The starting design is a 115-residue nanobody set against a DUF7699 domain-containing protein from Pseudomonadota, of which the sequence here may be just one domain.

Target: MSAFTIDCTGDACTGDIIEFTEGVFSGSFRSPTFIGDRTVRARIIKDSYGSEKQQHTFTLDVLECIGTNPITPGKTTRKGRNVYRNGTMRQPWPCEADRQTAVDAKHKRGDQARSDRDQRRREGW

Starting nanobody: QVQLVESGGGLVQAGGSLRLSCAASGFTEIFRYIYWYRQAPGKEREWVAAIDIIDGSTEYADSVKGRFTISRDNAKNTVYLQMNSLKPEDTAVYYCYVDDGGEYWGQGTQVTVSA

Backbone model:
């Protein structure tokens, strides 16, 4: 698997292959006990930027996970806050200009969603 | 294996309140995030609320913000959804959900809000 050399904390998008670390806890919801970290390496296959949730949620295809209680490869979801909590690194794209196009498209979706919400609010005054 | 069991659903008049519970068992590690989703007849399942079990922070869908509160029990492995000012459009089966290397759903609990 290629190196994860580019910081994309707060800047990940669909098409990125990312690496992030999350803490693993045992015990109870009242008294959680930290038991170690795991590093998740995943492809971002979809994001909900600007959707009805007003939060950034990633659909991930987990490729590899190492550390404490590693997750089985496959599809899962994570909130952007989880993905970014401890810093997020990505692999370079074969062509970084193609990534900029994807980033621009993501921002246009967010702009449209905000505009649609603003119009609905004005119409429901 | 991980089990999520919802309870607390029922029939209530508009403007009323219900408190749903999600009891979690069969896990060896705590899920960071636990979610509530709901599914009305003929509609797709939609997200309602989420809680970060470790730091206690919460998020809500716009349609329920200010009316619903997600919380965790200090004494048990249970998450609650307090639903106030209920509306007929809140009628749905409510599910709790985690994704911990896979997707785990409860069986759901029916909430019916009459006009």
């Amino acid at each position: 698997m290629s190196a994860f050399t580019i910081d994309c904390t707060g800047d990940a998008c669909t098409g990125d292959i990312i690496e992030f670390t999350e803490g693993v806890f045992s015990g109870s919801f009242r008294s959680p006990t930290f038991i170690g970290d795991r590093t998740v390496r995943a492809r971002i296959i979809k994001d909900s930027y600007g959707s009805e949730k007003q939060q950034h949620t990633f659909t991930l295809d987990v490729l590899e996970c190492i550390g404490t209680n590693p997750i089985t490869p496959g599809k899962t979801t994570r909130k952007g806050r989880n993905v970014y909590r401890n810093g997020t690194m990505r692999q370079p794209w074969p062509c970084e200009a193609d990534r900029q196009t994807a980033v621009d498209a993501k921002h246009k979706r967010g702009d449209q969603a905000r505009s649609d919400r603003d119009q609905r609010r004005r119409e429901g005054w | 294996q991980v089990q999520l069991v919802e309870s607390g659903g029922g029939l209530v008049q508009a403007g009323g309140s219900l408190r749903l519970s999600c009891a979690a068992s069969g896990f060896t590690e705590i899920f960071r995030y636990i979610y509530w989703y709901r599914q009305a007849p003929g509609k797709e399942r939609e997200w309602v609320a989420a809680i970060d079990i470790i730091d206690g922070s919460t998020e809500y869908a716009d349609s329920v913000k200010g009316r619903f509160t997600i919380s965790r029990d200090n004494a048990k492995n249970t998450v609650y959804l307090q639903m106030n000012s209920l509306k007929p459009e809140d009628t749905a089966v409510y599910y709790c959900y985690v994704d911990d290397g896979g997707e785990y759903w409860g069986q759901g609990t029916q909430v019916t809000v009459s006009a």

Residues are numbered sequentially along each chain, not by an antibody scheme. All structures and outcomes here come from calculation, and nothing is measured.

The binder's CDR1 lies along a target strand and loop running from F25 to P32. Binder I30 pairs its backbone with target F25, while binder I34, I53 and V79 gather around target F29. Elsewhere, acidic binder residues meet target arginines: E29 and D100 pair with R38, D52 and D55 with R85, and D99 with R78.

Each round edits the current lead, initially this design, and is compared with it. Edits are dropped unless said to carry forward.

Q: What does D52N/E59Y, both in CDR2, do in round 1?

A: Predicted affinity falls sharply. Binder D52 has a salt bridge to target R85 that neutral asparagine cannot keep, and binder E59, which only grazes target Q55, becomes a bulky ring. The variant cannot be placed reliably, so its contacts offer no explanation.

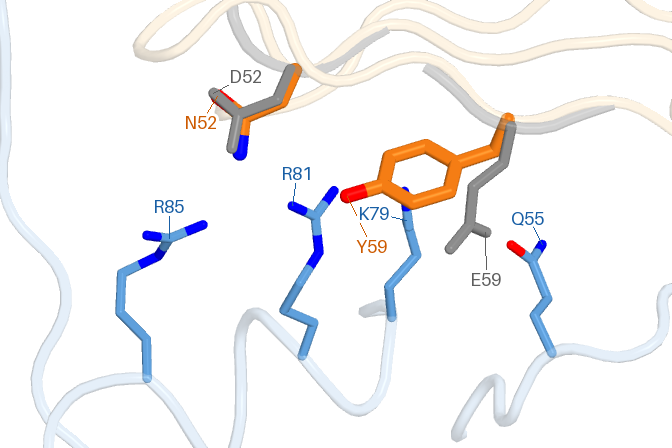
D52N/E59Y laid onto the earlier pose near target Q55, R81 and R85, with old side chains gray, new ones orange and target residues blue. Throughout, dashed lines are the polar contacts of just the one model drawn; the text counts only contacts that most of the models share.

Q: How does Y33S/D52Y, spanning CDR1 and CDR2, fare in round 2?

A: Predicted affinity holds level. Binder S33 hydrogen-bonds to target N82 but gives up the tyrosine's bond to target R85. Binder Y52 rests against R85 in place of the salt bridge, suggesting that the charge at 52 is dispensable.

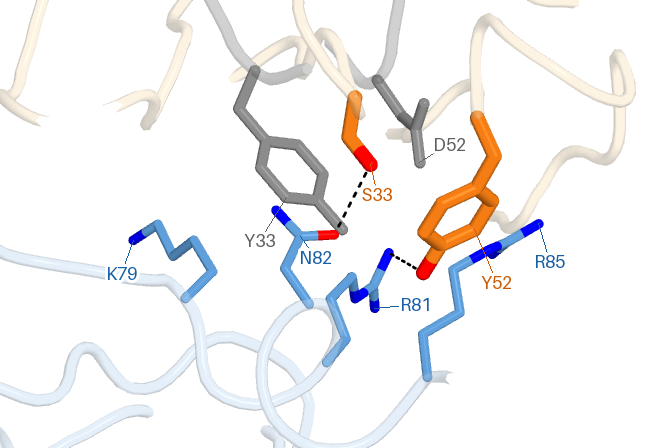
Y33S/D52Y beside target R81, N82 and R85.

Q: Round 3 tries I30V/D99N, in CDR1 and CDR3. What follows?

A: The calculation shows no preference, although the pose shifts. Binder V30 only brushes target F25, where isoleucine has a backbone hydrogen bond and broad contact. Binder N99 leaves target T77 and R78 for I71 and T72, and these new contacts may offset the losses.

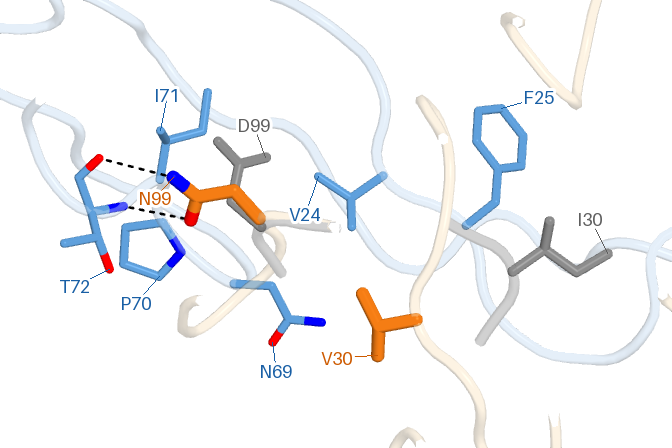
I30V/D99N, with the old binder laid onto the new pose, near target F25, I71 and T72.

Q: What about Y33E/G101R, also in CDR1 and CDR3, in round 4?

A: Predicted affinity rises, and both edits carry forward into a new lead. Binder Y33's contacts with target N82 and R85 give way to an E33 salt bridge with target R81 and a hydrogen bond to N82, a sensible match for a basic helix. Binder R101 reaches the backbone of target N69 and P70, which glycine does not, though it sits near the like charge of target R38. Either edit could supply the gain.

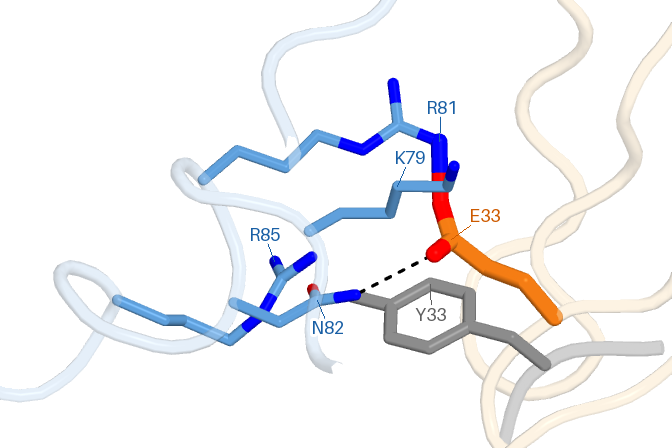
Y33E among target K79, R81, N82 and R85.

Q: Does D52A/D99Q change anything in round 5?

A: Predicted affinity stays about the same. Binder A52 loses the salt bridge to target R85, but binder E33 picks one up, perhaps compensating. Binder Q99 keeps a hydrogen bond to target T77 and swaps aspartate's bond to T76 for one to the K79 backbone.

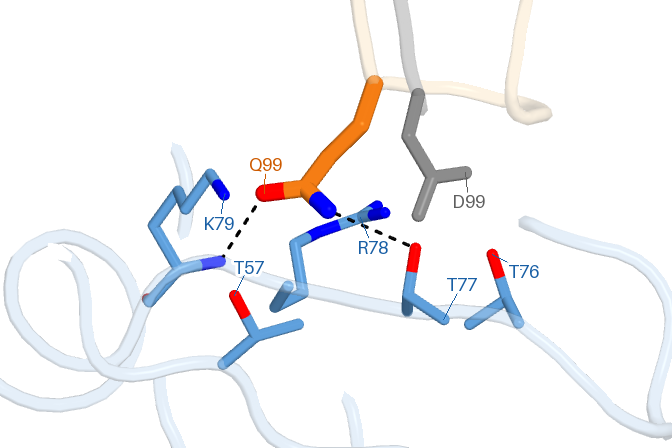
D99Q alongside target T76, T77, R78 and K79.

Q: Round 6 introduces two tyrosines with I30Y/D100Y. What happens?

A: The result is a large predicted loss, with no dependable pose. In the lead, binder I30 nestles into the target's F25 to P32 stretch, and binder D100 pairs with target R38 and R78. A ring might crowd the first site and cannot keep the salt bridges at the second.

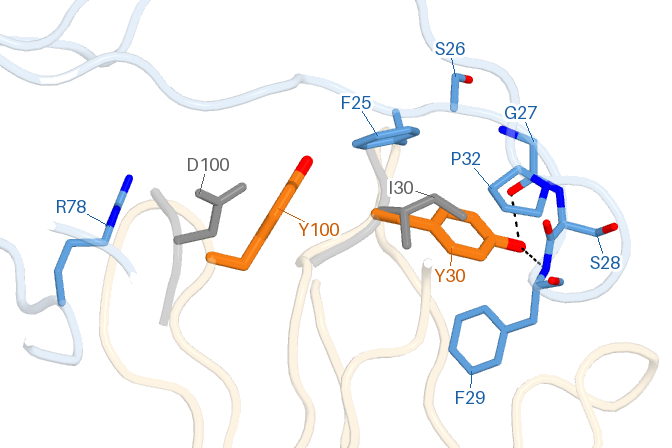
I30Y/D100Y with target F25, F29, P32 and R78.

Q: How does the calculation treat R32F/I54G in round 7?

A: The pair is strongly disfavored, and no convincing placement emerges. Phenylalanine removes the apparent repulsion between binder R32 and target R85, while glycine strips away binder I54's nonpolar contact with target F25 and P32. Losing that contact could be costly, but the edits cannot be separated.

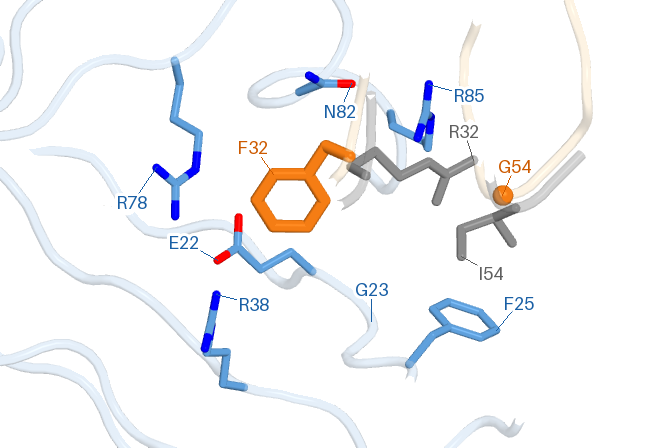
R32F/I54G near target E22, F25 and R85.

Q: What comes of F27M/E29R, both in CDR1, in round 8?

A: Predicted affinity falls, and the pose moves. Binder M27 touches target F29, as the phenylalanine does. Binder R29, however, loses glutamate's salt bridge to target R38 and hydrogen bond to N69, retaining only faint contacts. Reversing the charge near an arginine is the likelier cause.

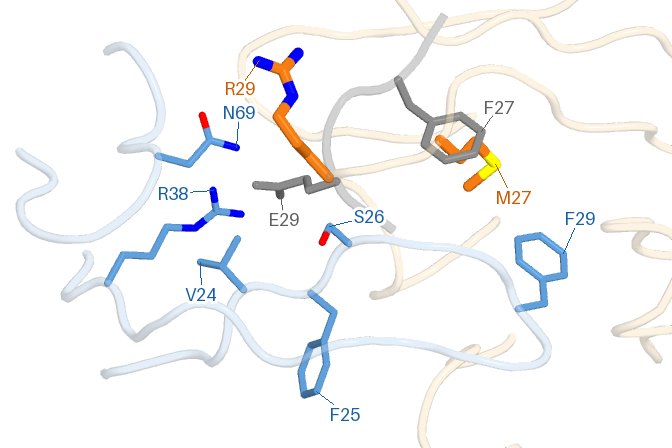
F27M/E29R around target V24, F29, R38 and N69.

Q: And I30V/F31W, neighbors in CDR1, in round 9?

A: There is no appreciable predicted change. Binder V30 keeps the backbone bond to target F25 and most of isoleucine's contacts, though not target F29, which binder W31 touches just as F31 does. Valine branches close to the backbone like isoleucine, which may be why it is tolerated.

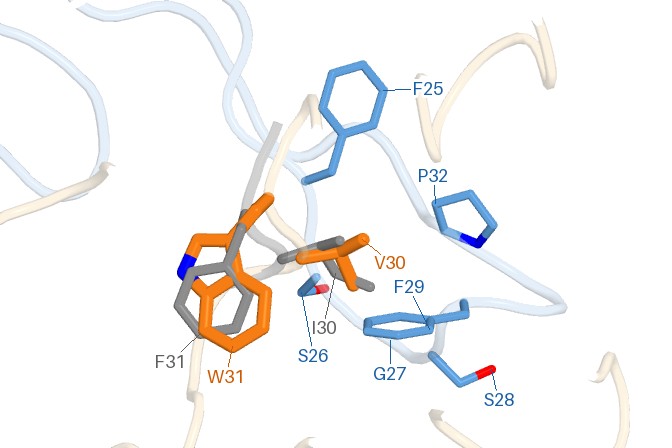
I30V/F31W against target F25, S28, F29 and P32.

Q: Where does E59D/D99R leave things in round 10?

A: Predicted affinity is essentially unmoved. The shorter binder D59 loses glutamate's hydrogen bond to target Q55 and salt bridge to R81. Binder R99 merely skims target T57 and T77, giving up aspartate's hydrogen bonds. Those lost bonds apparently contribute little in this lead.

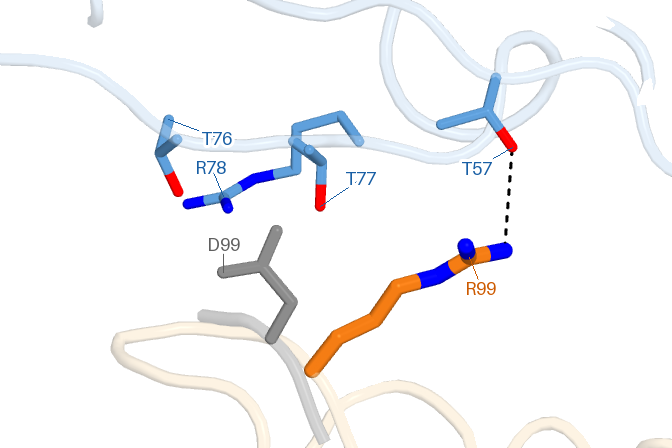
D99R near target T57, T76, T77 and R78.

Q: Round 11 makes E29K/Y35L in CDR1. How does it do?

A: It brings a steep predicted loss, and the complex cannot be modelled with confidence. Lysine puts a positive charge where binder E29 pairs with target R38, echoing round 8. Leucine removes the binder Y35 ring that lies against target K79. Both could contribute.

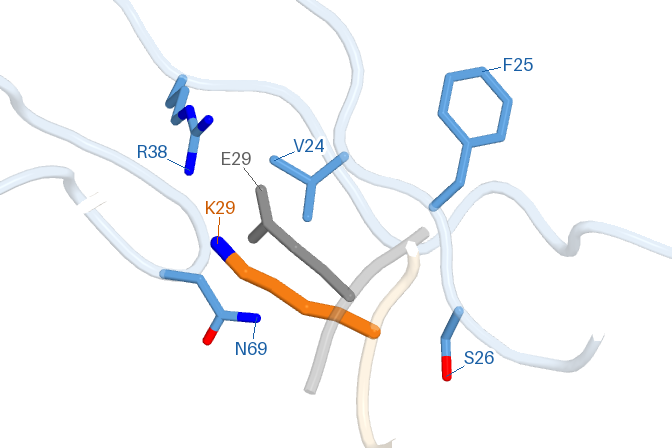
E29K near target V24, R38 and N69.

Q: What is the effect of F31G/R32E in round 12?

A: Predicted affinity drops heavily, leaving no trustworthy pose. Glycine removes binder F31's contact with target F29 and may loosen the loop. Glutamate at binder position 32 looks like a natural partner for target R85, yet any such attraction fails to rescue the pair.

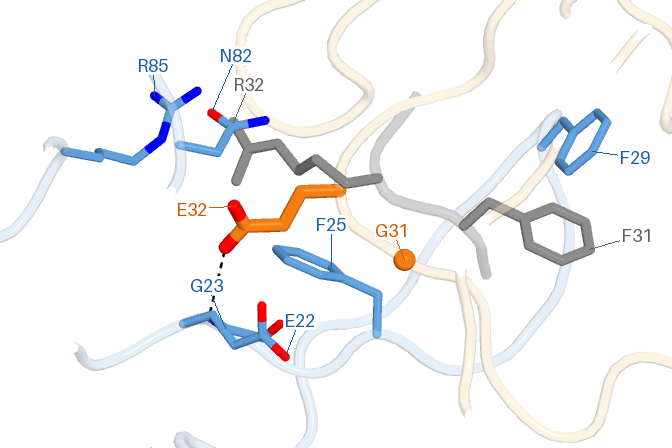
F31G/R32E with target E22, F29 and R85.

Q: How does F27W/D100Y compare in round 13?

A: The calculation rates it about even with the lead. Binder W27 stays against target F29 and adds a hydrogen bond to the backbone of target G27. Binder Y100 loses aspartate's salt bridges to target R38 and R78, but also its like-charge encounter with target E22. Since D100Y is tolerated here, I30Y becomes the stronger suspect for round 6.

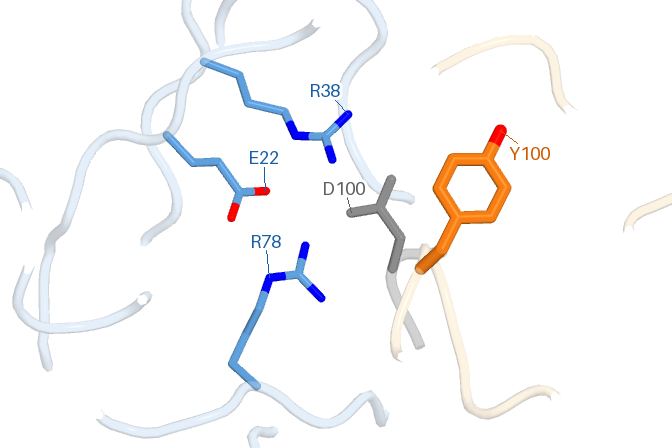
D100Y near target E22, R38 and R78.

Q: What do the larger rings of E29Y/Y35W bring in round 14?

A: They bring a predicted loss. Binder Y29 lies against target V24, I35 and N69 but cannot form the salt bridge to R38, while binder W35 preserves the contact with target K79. Nonpolar contact seems a poor substitute for the acid at 29, though the tryptophan may share the blame.

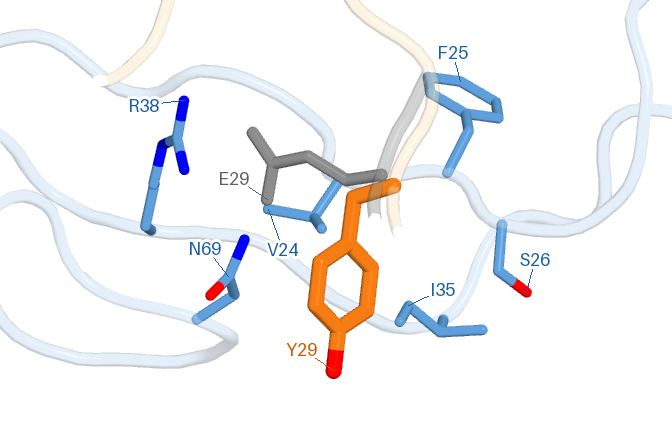
E29Y among target V24, I35, R38 and N69.

Q: Round 15 pairs two CDR1 edits, I30F/Y35R. What is the verdict?

A: The calculation heavily disfavors it. Binder F30 keeps the backbone bond to target F25 but loses touch with G27. Binder R35 leaves target K79 to hydrogen-bond with T77, and binder E33's salt bridge to target R81 disappears. Extra bulk at 30 and positive charge near a basic patch are both plausible causes.

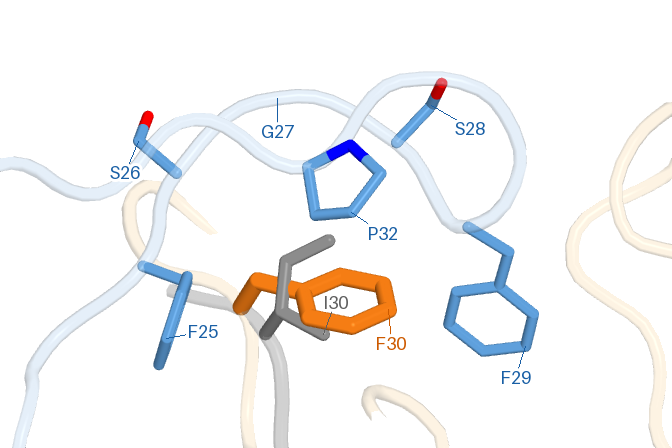
I30F along target F25, G27, F29 and P32.

Q: How does R32Y/E33D turn out in round 16?

A: Predicted affinity falls. Binder Y32 ends the like-charge pairing with target R85 and spreads onto target E22, G23, F25 and N82. Binder D33 keeps glutamate's bonds to target R81 and N82. These local contacts do not explain the loss, although binder D100 and R101 shed bonds elsewhere.

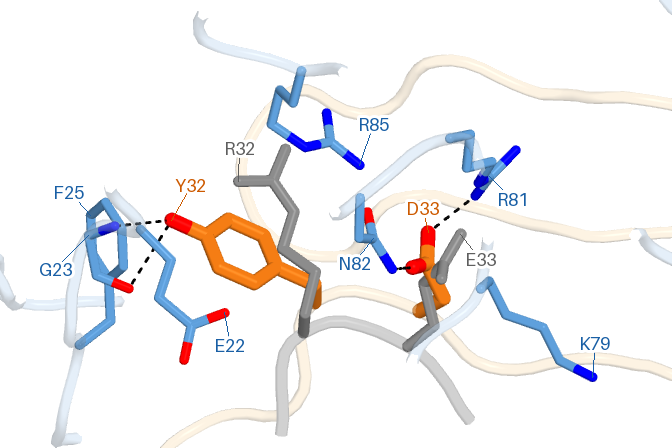
R32Y/E33D with target G23, F25, R81, N82 and R85.

Q: What does F31P/Y97D, in CDR1 and CDR3, do in round 17?

A: The pair is favored by the calculation and carries forward into a new lead. Binder P31 has only slight contact with target F29, unlike phenylalanine, and binder D97 gives up tyrosine's hydrogen bond to target T77 without finding a lasting partner. These contacts do not explain the gain. Proline might steady CDR1, or added negative charge might suit the basic surface, and binder R101 no longer sits close to target R38.

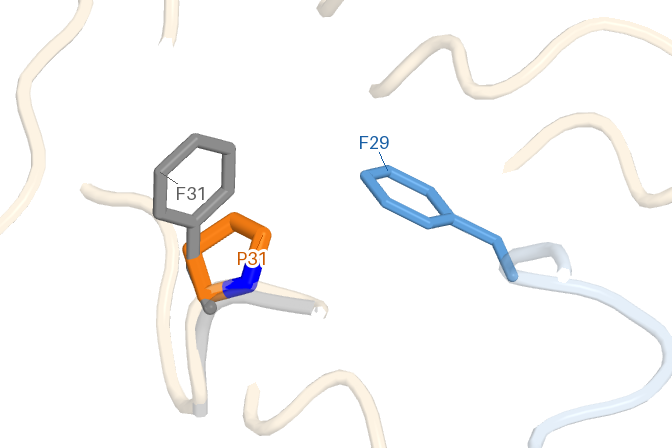
F31P beside target F29.

Q: What happens with I30M/D99N in round 18?

A: Predicted affinity falls a long way. Binder M30 keeps the backbone bond to target F25 but loses contact with G27. Binder N99 loses the salt bridge that aspartate makes to target K79 in this lead, and only grazes its surroundings. D99N is tolerated in round 3, so either methionine or the changed context may be responsible.

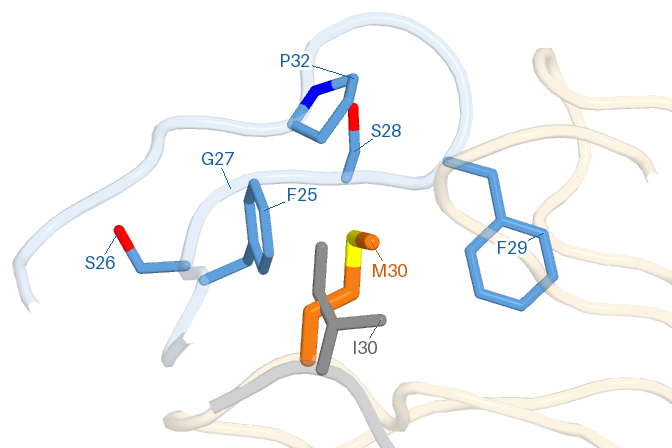
I30M against target F25, G27, F29 and P32.

Q: And I30M/I34V in round 19?

A: This gives a predicted loss, smaller than in round 18. Binder M30 again holds the backbone bond to target F25, this time losing isoleucine's contact with P32, while binder V34 still touches target F29. Both losses share I30M, suggesting that a flexible, unbranched chain fits poorly here, though it is never tested alone.

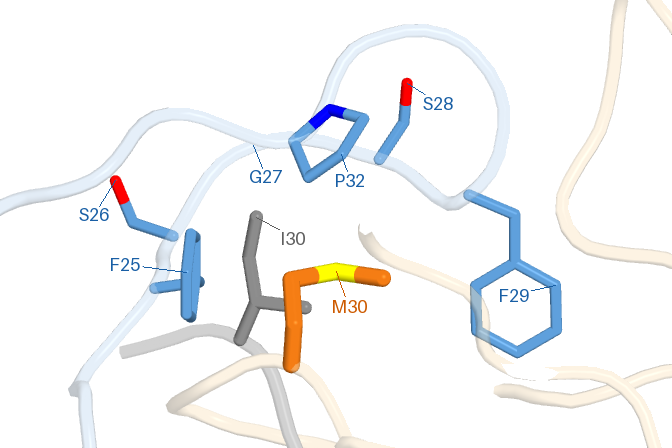
I30M beside target F25, S28, F29 and P32.

Q: Which design comes out best overall?

A: The lead from round 17 does, carrying F31P/Y33E/Y97D/G101R. Its predicted affinity is far above the starting design's, and its modelled interface is moderately confident.

Final nanobody: QVQLVESGGGLVQAGGSLRLSCAASGFTEIPREIYWYRQAPGKEREWVAAIDIIDGSTEYADSVKGRFTISRDNAKNTVYLQMNSLKPEDTAVYYCDVDDRGEYWGQGTQVTVSA

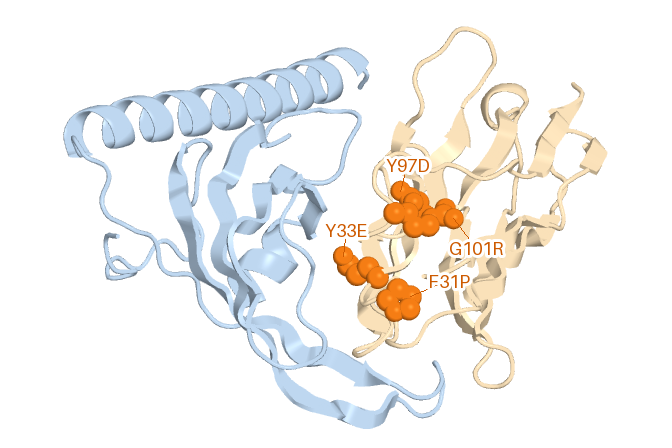
The whole final complex, with the target pale blue, the binder pale orange and side chains that differ from the start as orange spheres.

Q: What does this target want from a binder?

A: The predictions favor a close nonpolar fit at the target's F25 to P32 stretch, with acids facing its basic residues. Because edits come in pairs, each preference is an inference.

Binder position 30 anchors the nonpolar patch and suits compact, branched isoleucine or valine. Binder F27, I34 and I53 surround target F29, and binder I54 covers target F25. On the polar side, the favored binder has E29 for target R38, E33 for R81 and N82, Y35 against K79, and D55 beside R85. It also keeps R32 despite the nearby positive charge, since every variant replacing it shows a predicted loss. Binder P31 and D97 are favored together, as is R101 with E33, while positions 52, 99 and 100 can accept changes in some settings.

The calculations argue against rings or methionine at binder position 30, giving up the acid at 29, and replacing R32 or Y35. Variants carrying E59Y, F31G or I54G also fare badly, though their partner edits may be responsible.